# Antibody Fv variants against a Chloroflexota TrmB-domain protein

The target is a transcription regulator TrmB N-terminal domain-containing protein from Chloroflexota.

Target sequence: MFGSKQGKQQRLDQYEALLAETPLTAAELAYRLGVPRSTVIRDLPLLEERGLLLSEDEEGRLHMFRRWW

Starting Fv, with heavy (HC) and light (LC) chains each numbered sequentially: VH: QVQLQQWGAGLLKPSETLSLTCAVYGGSVSGSTWSWIRQPPGKGLEWIGEIDPNGYIDYNPSLKSRVTMSVDTSKNQFSLKVSSVTAADTAVYFCARSSNPDPAMDVWGKGTTVTVSS VL: QSVLTQPPSASGTPGQRVSISCSGSSSKIRILGVWWYQQLPGTAPKLLIFDNNKRPSGVPDRFSGSKSGTSASLAISGLRSEDEADYYCAADVFGVILIVFGTGTKVTVL

Modelled complex:
């Protein structure tokens, strides 16, 4: 009954590519990747470890910024 | 039209194990996120945990040491156990569904009242 | 330990607008999205708002949500007697699988 997971590094690359184009909610990221929202939530701190900052706007969309320091 | 029917023992003594079951109708237990939530009398809602569509289970850290959740795909059901109950575990217990990827629980069981006596 | 703080009560007369706040109590917890539930006496909660401001099908547009920073709000415009209920916010937490609920607000229609 349970599905498979995507490779973690491939997912992180995909989040970065998607967020570079437009801000998206965690649910929208999950939809685009075809994974549960829980997978996205677990992955977000790892994406920030790549030197990125994530900030939520009033509509729940995540804006991605590269650290400038 | 997913509907949830829940049941389990409603009166327990301290130190016993609470056991509740939630059956899924009009849909499959696979493909959604399934949650348990409780509400002590006259108080607010507390999230207990969830099972995601891949079968991964996450618990509220405050309860994690005493809680077990599981899925029975052959019966299309999911279950909650809380060990070593005390009066603080007296509450109405709800099962609920979230349509993945949306985190919001949009279908709820009617609740099971659990009382832990002295 | 994680909790979202709501006023314990709010009231209005029919036709008025009532707002309910929901704010995080800890700077340690980053919340991602907020949703709102209505709970009529003796019933299970019903989803009103998800993703800060979106309504599920069948929820009247007099219910609206907003979020700014760590603060969220539910507004009920055109208040009706059937809106008398308890209202709870809820939120995801950044980076961990955990749902936190607000303390609850009893809305009374005068």

All structures and binding effects described here are inferred by computation, not observed in experiments.

## 1. LC G33K

LC Gly33, in CDR-L1, makes only marginal contact with target Glu56. When G33K is introduced, predicted binding falls steeply, and the starting design remains the parent sequence. The mutant cannot be placed reliably on the target. Although a lysine might seem to complement the glutamate, the loop may need the small size or backbone freedom of glycine.

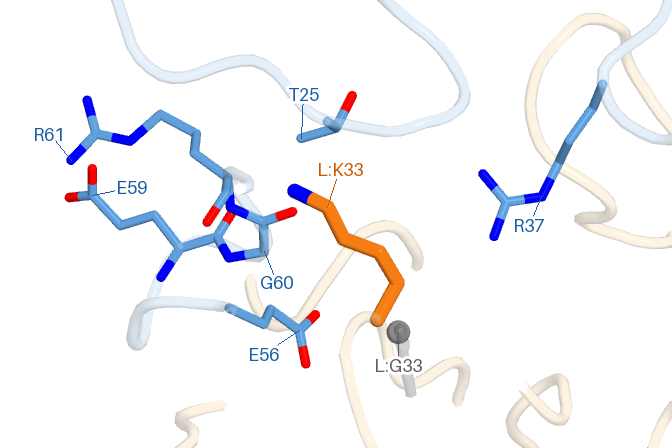
LC G33K superposed on the parent pose, with the old residue in gray, the new one in orange, and target residues including Arg37, Glu56 and Glu59 in blue. Only one of the repeated predictions is pictured each time, with dashes for its possible hydrogen bonds; the description keeps to bonds found in a majority of the models.

## 2. LC N53R

In CDR-L2, LC Asn53 just reaches target Glu59. Predicted binding after N53R is better than that of the parent sequence, and the mutation is carried forward. The arginine forms salt bridges with target Glu58 and Glu59 and lies against the latter. Its length and positive charge probably suit this acidic loop well enough to outweigh a lost contact between HC Pro101 and target Tyr31.

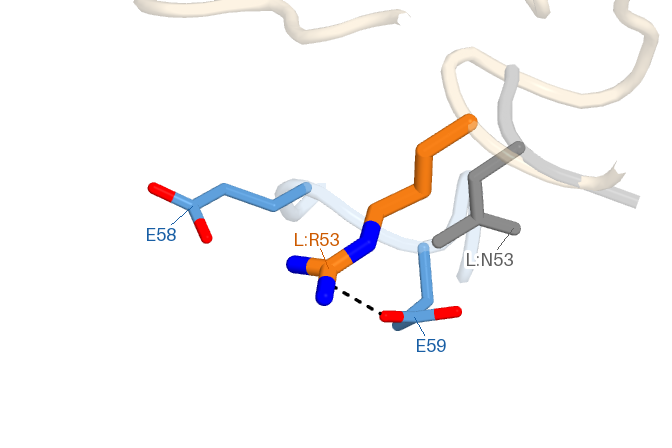
LC N53R with target Glu58 and Glu59.

## 3. HC D58L

HC Asp58, in CDR-H2, forms a salt bridge with target Arg42. The D58L mutant is predicted to bind far worse than the parent sequence and is set aside. No dependable binding geometry emerges, so the cause is uncertain. Leucine branches much as aspartate does, but its side chain offers neither charge nor hydrogen bonding, which plausibly matters beside a polar, basic surface.

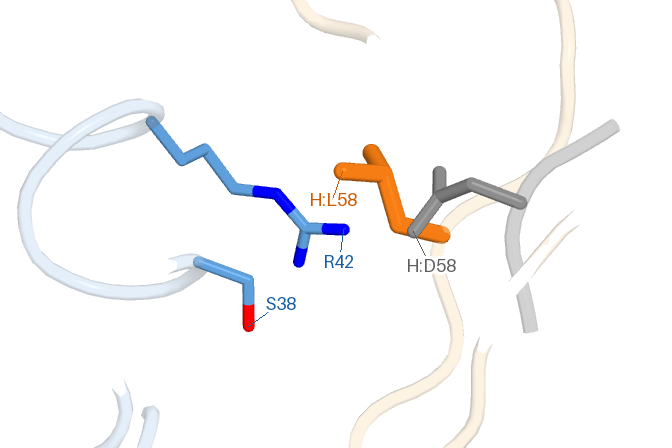
HC D58L with target Ser38 and Arg42.

## 4. HC E50Q

E50Q removes the charge of HC Glu50, a CDR-H2 residue that grazes target Ser38. The mutation is predicted to be neutral for binding, and the parent sequence is kept. Glutamine makes the same faint contact. Elsewhere, HC Asp52 gains a salt bridge to target Arg42 and LC Asn52 meets target Glu58, with no evident net benefit.

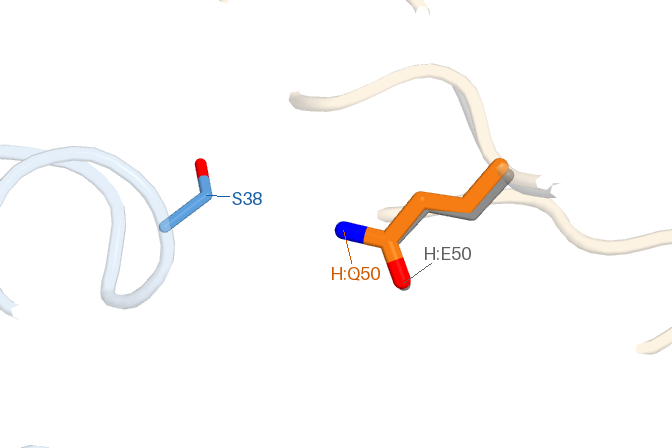
HC E50Q with target Ser38.

## 5. LC G95E

LC Gly95, in CDR-L3, lightly contacts Ile41, Arg42 and Pro45 on a target helix. With G95E in place, computed binding drops sharply, so the glycine stays. The mutant has no reliably modelled pose. Any attraction to target Arg42 is presumably outweighed by the cost of fitting a charged side chain against a partly nonpolar helix face.

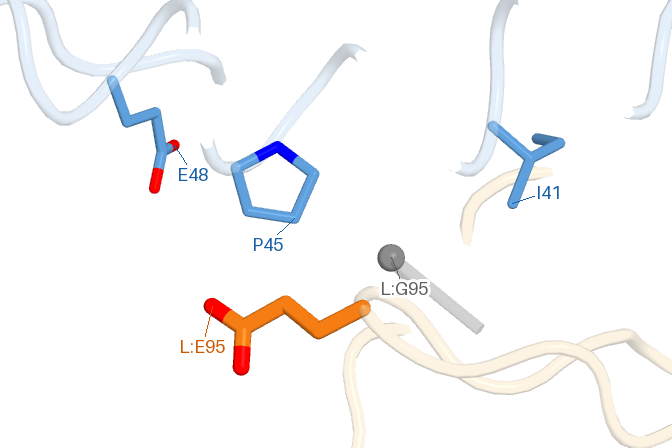
LC G95E superposed on the parent pose, with target Ile41, Pro45 and Glu48.

## 6. LC G95I

G95I gives the same LC glycine, beside the same helix, a branched hydrophobic side chain. Modelled binding is worse than that of the parent sequence, and the mutation is dropped. The pose shifts, leaving the isoleucine only brushing target Ile41.

HC Tyr56 now meets target Arg42, while HC Pro101 contacts target Ala30 and forms a backbone hydrogen bond with target Arg37. In exchange, HC Asp52, Asn54 and Asn100 lose their respective contacts with target Ser38, Pro36 and Arg37. Since both charged and nonpolar replacements fare poorly, the constraint is probably space or backbone conformation.

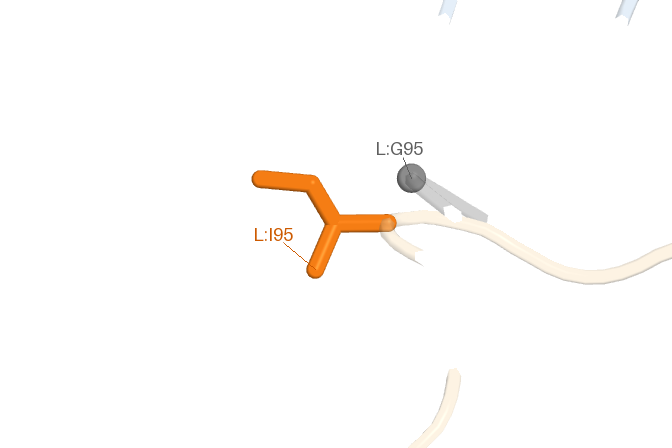
LC G95I, with the parent superposed on the mutant pose and no target residue near enough to draw.

## 7. HC P101V

HC Pro101, in CDR-H3, rests against target Ala27. The P101V mutant is expected to bind about as well as the parent sequence, which is retained. Valine leans on target Tyr31 instead, apparently trading one nonpolar contact for another. HC Asn100 loses its hydrogen bond to the target Arg37 backbone, while HC Asp52 pairs with target Arg42 and LC Asn52 contacts target Glu58.

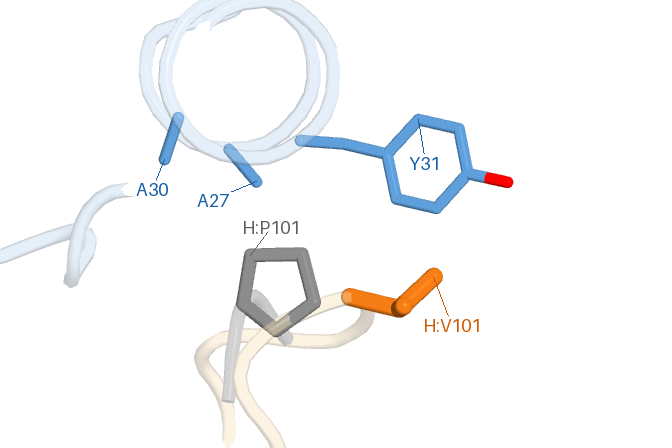
HC P101V with target Ala27, Ala30 and Tyr31.

## 8. LC I97A

I97A shortens LC Ile97, a CDR-L3 residue lying across target Ser38, Ile41 and Arg42. The mutation is predicted to benefit binding and joins the parent sequence.

Alanine keeps only the Ser38 contact, but the heavy chain's contacts reorganize. HC Tyr56 replaces HC Pro53 and Asn54 against target Pro36, HC Asp58 takes over the hydrogen bond to target Ser38 from HC Asp52, and HC Pro101 regains target Tyr31. The isoleucine, for all its contacts, may have kept neighbouring loops from settling against the target.

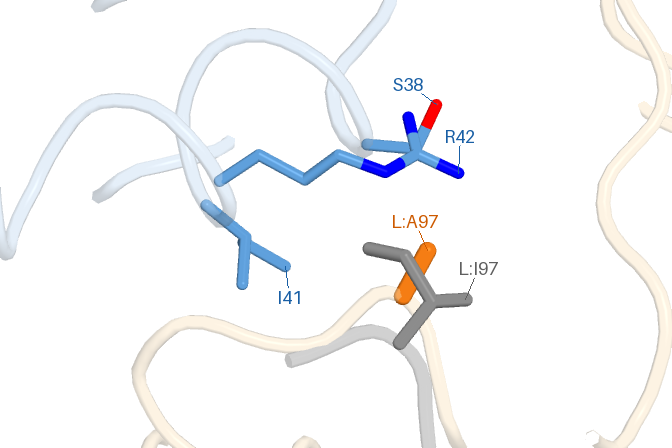
LC I97A with target Ser38, Ile41 and Arg42.

## 9. HC D58R

HC Asp58 now both hydrogen-bonds to target Ser38 and pairs with target Arg42. If D58R reverses its charge, predicted binding declines greatly, and the parent sequence stands. The arginine touches Ser38 but brings positive charge close to target Arg37. HC Pro101, LC Arg30 and LC Phe94 also lose contacts with target Tyr31, Leu54 and Glu48, respectively. Together with D58L, this suggests that the basic surroundings call for a small, acidic hydrogen-bond acceptor.

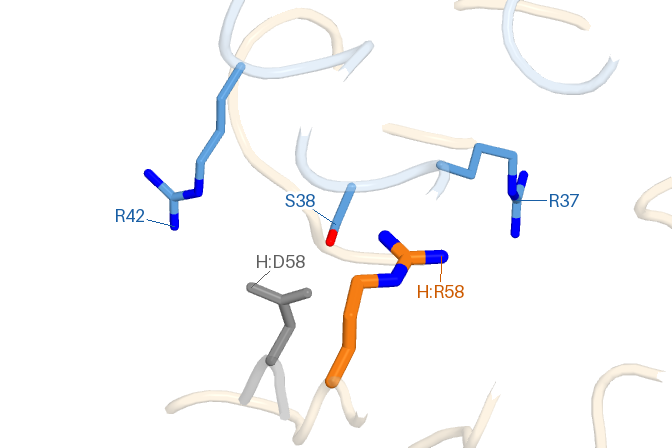
HC D58R with target Arg37, Ser38 and Arg42.

## 10. HC Y56N

HC Tyr56, in CDR-H2, sits against target Pro36. Computed binding after Y56N is on par with that of the parent sequence, and tyrosine is kept. Asparagine maintains the proline contact, which suggests that an aromatic ring is dispensable here.

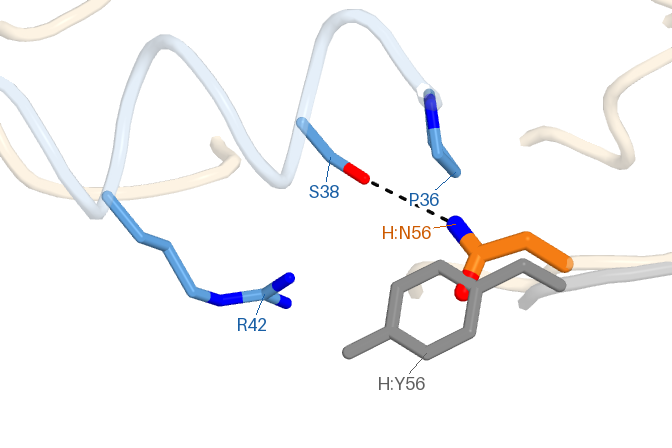
HC Y56N with target Pro36, Ser38 and Arg42.

## 11. HC P101M

In the current parent sequence, HC Pro101 contacts target Ala27 and Tyr31. The P101M mutant is predicted to bind about equally well and is not adopted. Methionine retains Tyr31 and exchanges Ala27 for target Glu28. Taken with the valine result, this implies a site that accepts nonpolar side chains of quite different shapes.

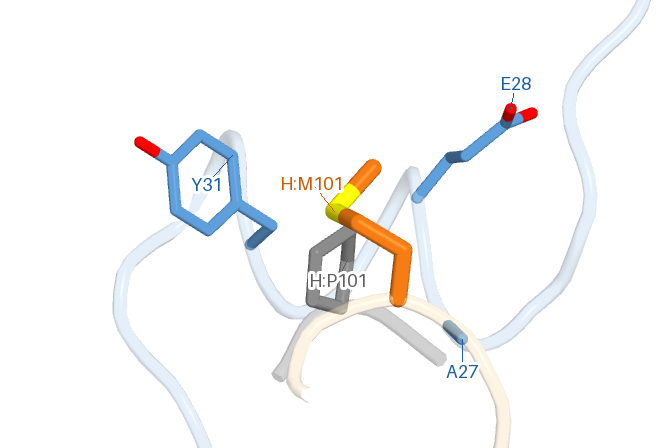
HC P101M with target Ala27, Glu28 and Tyr31.

## 12. LC I31Y

I31Y places an aromatic ring at LC Ile31, a CDR-L1 residue on the fringe of target Glu56. Its expected effect on binding is neutral, leaving the parent sequence unchanged. Tyrosine is just as peripheral, although LC Lys67 fits more closely against Glu56. The position probably engages the target too little for the exchange to matter.

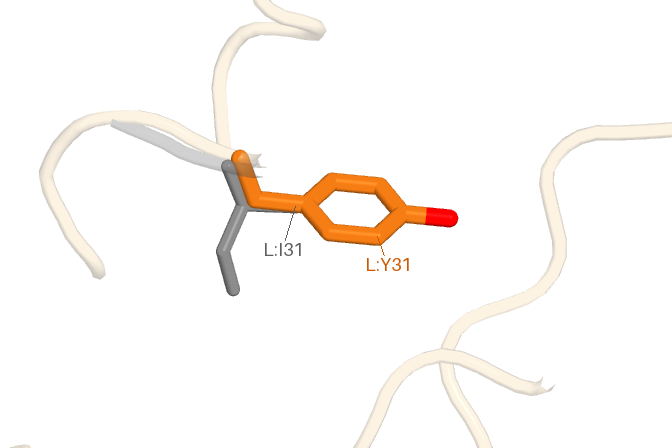
LC I31Y, with no target residue near enough to draw.

## 13. LC I99T

LC Ile99, in CDR-L3, makes glancing contact with target Arg37. When I99T is made, predicted binding rises, and the mutant becomes the parent sequence. Threonine hydrogen-bonds to Arg37, LC Leu98 settles against target Arg37 and Ser38, and LC Lys67 gains packing with target Glu56. A hydroxyl probably suits the arginine's charged tip better than a hydrocarbon does. The gain comes even though HC Asp58 loses its salt bridge to target Arg42, so that pairing alone may not explain the aspartate's value.

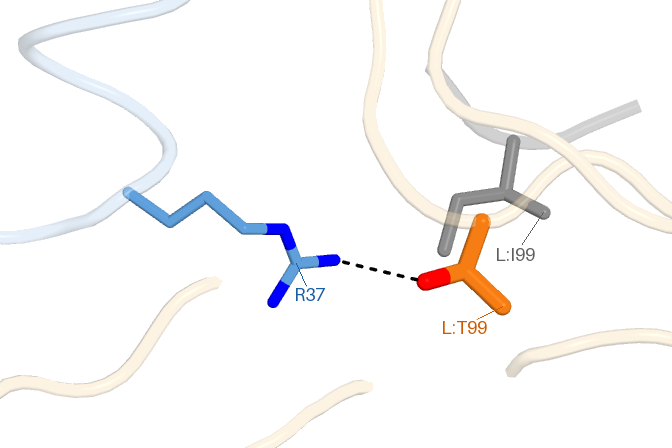
LC I99T with target Arg37.

## 14. HC Y56R

Y56R introduces a positive charge at HC Tyr56, which still contacts target Pro36. Modelled binding is weaker than that of the parent sequence, so the mutation is discarded. The arginine lies against target Arg42. HC Asp52, Pro53 and Asn54 gain contact with Pro36, but HC Asp58, Asn100 and Pro101 lose their respective interactions with target Ser38, Tyr31 and Glu28. Because asparagine is tolerated here, charge repulsion is a likelier cause than loss of the ring.

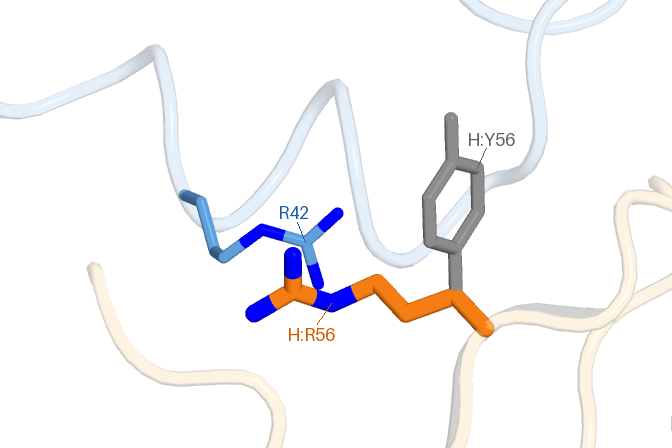
HC Y56R with target Arg42, the parent superposed on the mutant pose.

## 15. HC P103A

HC Pro103, in CDR-H3, abuts target Ala27 and Arg37. The P103A mutant is computed to bind about as well as the parent sequence and is not carried forward. Alanine preserves only the Arg37 contact, and HC Asp102 comes near the similarly charged target Glu28. Neither change seems costly, and the proline ring appears inessential.

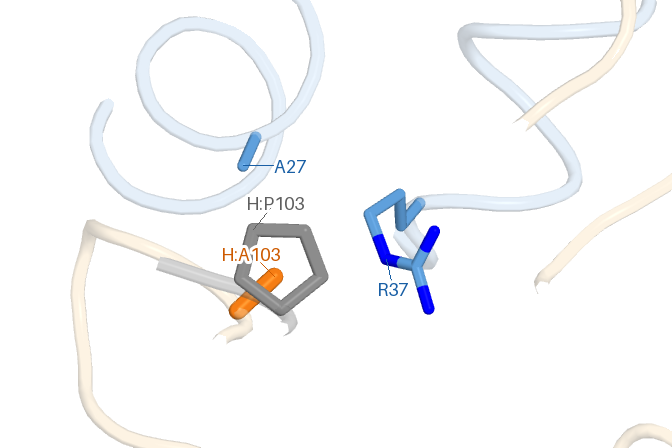
HC P103A with target Ala27 and Arg37.

## 16. LC D92Y

LC Asp92, in CDR-L3, forms a salt bridge with target Arg37 and touches target Ile41. Relative to the parent sequence, D92Y is predicted to be detrimental to binding, and aspartate is retained. Tyrosine keeps the Ile41 contact, but Arg37 loses its salt bridges to both this position and HC Glu50. LC Asn52 and Lys67 also give up interactions with target Glu58 and Glu56.

New contacts from HC Asp52, HC Asp58 and LC Ala97 to target Pro36, Arg42 and Ser38, respectively, do not compensate. The likeliest cost is the loss of acidic partners for Arg37.

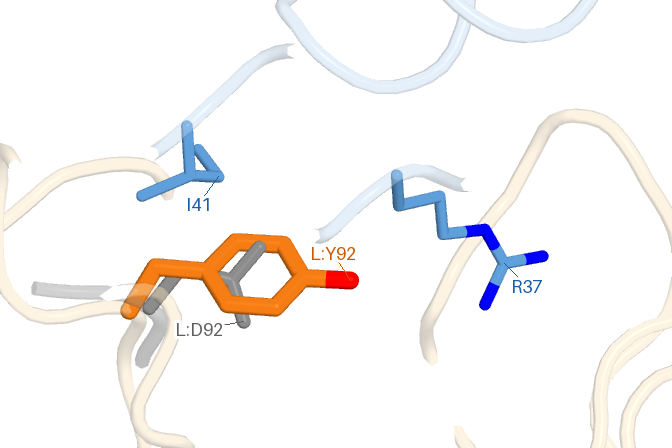
LC D92Y with target Arg37 and Ile41.

## The resulting design

The best design of the series carries LC N53R/I97A/I99T. It is predicted to bind far better than the starting Fv, and its interface is modelled with confidence.

Final sequence: VH: QVQLQQWGAGLLKPSETLSLTCAVYGGSVSGSTWSWIRQPPGKGLEWIGEIDPNGYIDYNPSLKSRVTMSVDTSKNQFSLKVSSVTAADTAVYFCARSSNPDPAMDVWGKGTTVTVSS VL: QSVLTQPPSASGTPGQRVSISCSGSSSKIRILGVWWYQQLPGTAPKLLIFDNRKRPSGVPDRFSGSKSGTSASLAISGLRSEDEADYYCAADVFGVALTVFGTGTKVTVL

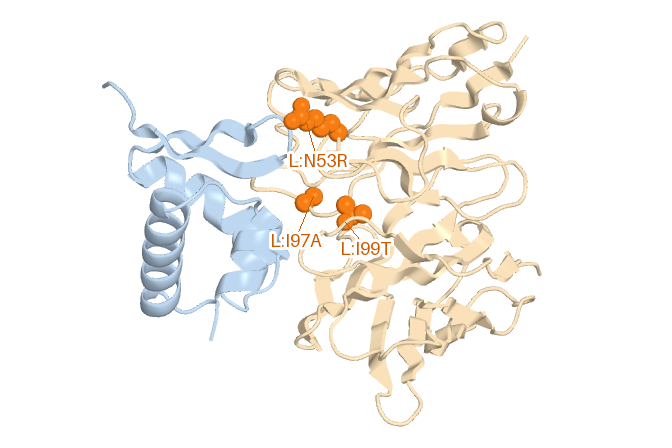
The final complex, with the target in pale blue, the Fv in pale orange and the side chains of LC N53R/I97A/I99T as orange spheres.

## What the target favors

The predictions favor a binder that matches charge region by region. Target Arg37 is met by the acids LC Asp92 and HC Glu50 and by the hydroxyl of LC Thr99, although the charge of HC Glu50 appears dispensable in an earlier parent sequence. Nearby, HC Asp58 supplies a small acidic partner for target Ser38. The target's acidic stretch instead suits long basic side chains, with LC Arg53 facing Glu58 and Glu59 and framework LC Lys67 facing Glu56.

Along the target helix, the models prefer small residues at LC Gly95, whose backbone hydrogen-bonds to that of target Ile41, and at LC Ala97. Hydrophobic packing comes from LC Leu98 and from LC Phe94, which covers target Leu44, Pro45, Glu48 and Leu54. LC Arg30 adds a salt bridge to target Glu48. The roles of LC Arg30, Lys67, Phe94 and Leu98 rest on modelled contacts alone, since none is mutated.

HC Pro101, HC Pro103 and LC Ile31 tolerate the replacements tried, without predicted gain. The predictions argue against bulky side chains at LC Gly33 or Gly95, against replacing HC Asp58 or LC Asp92, and against placing positive charge at HC positions 56 or 58, next to the target's arginines.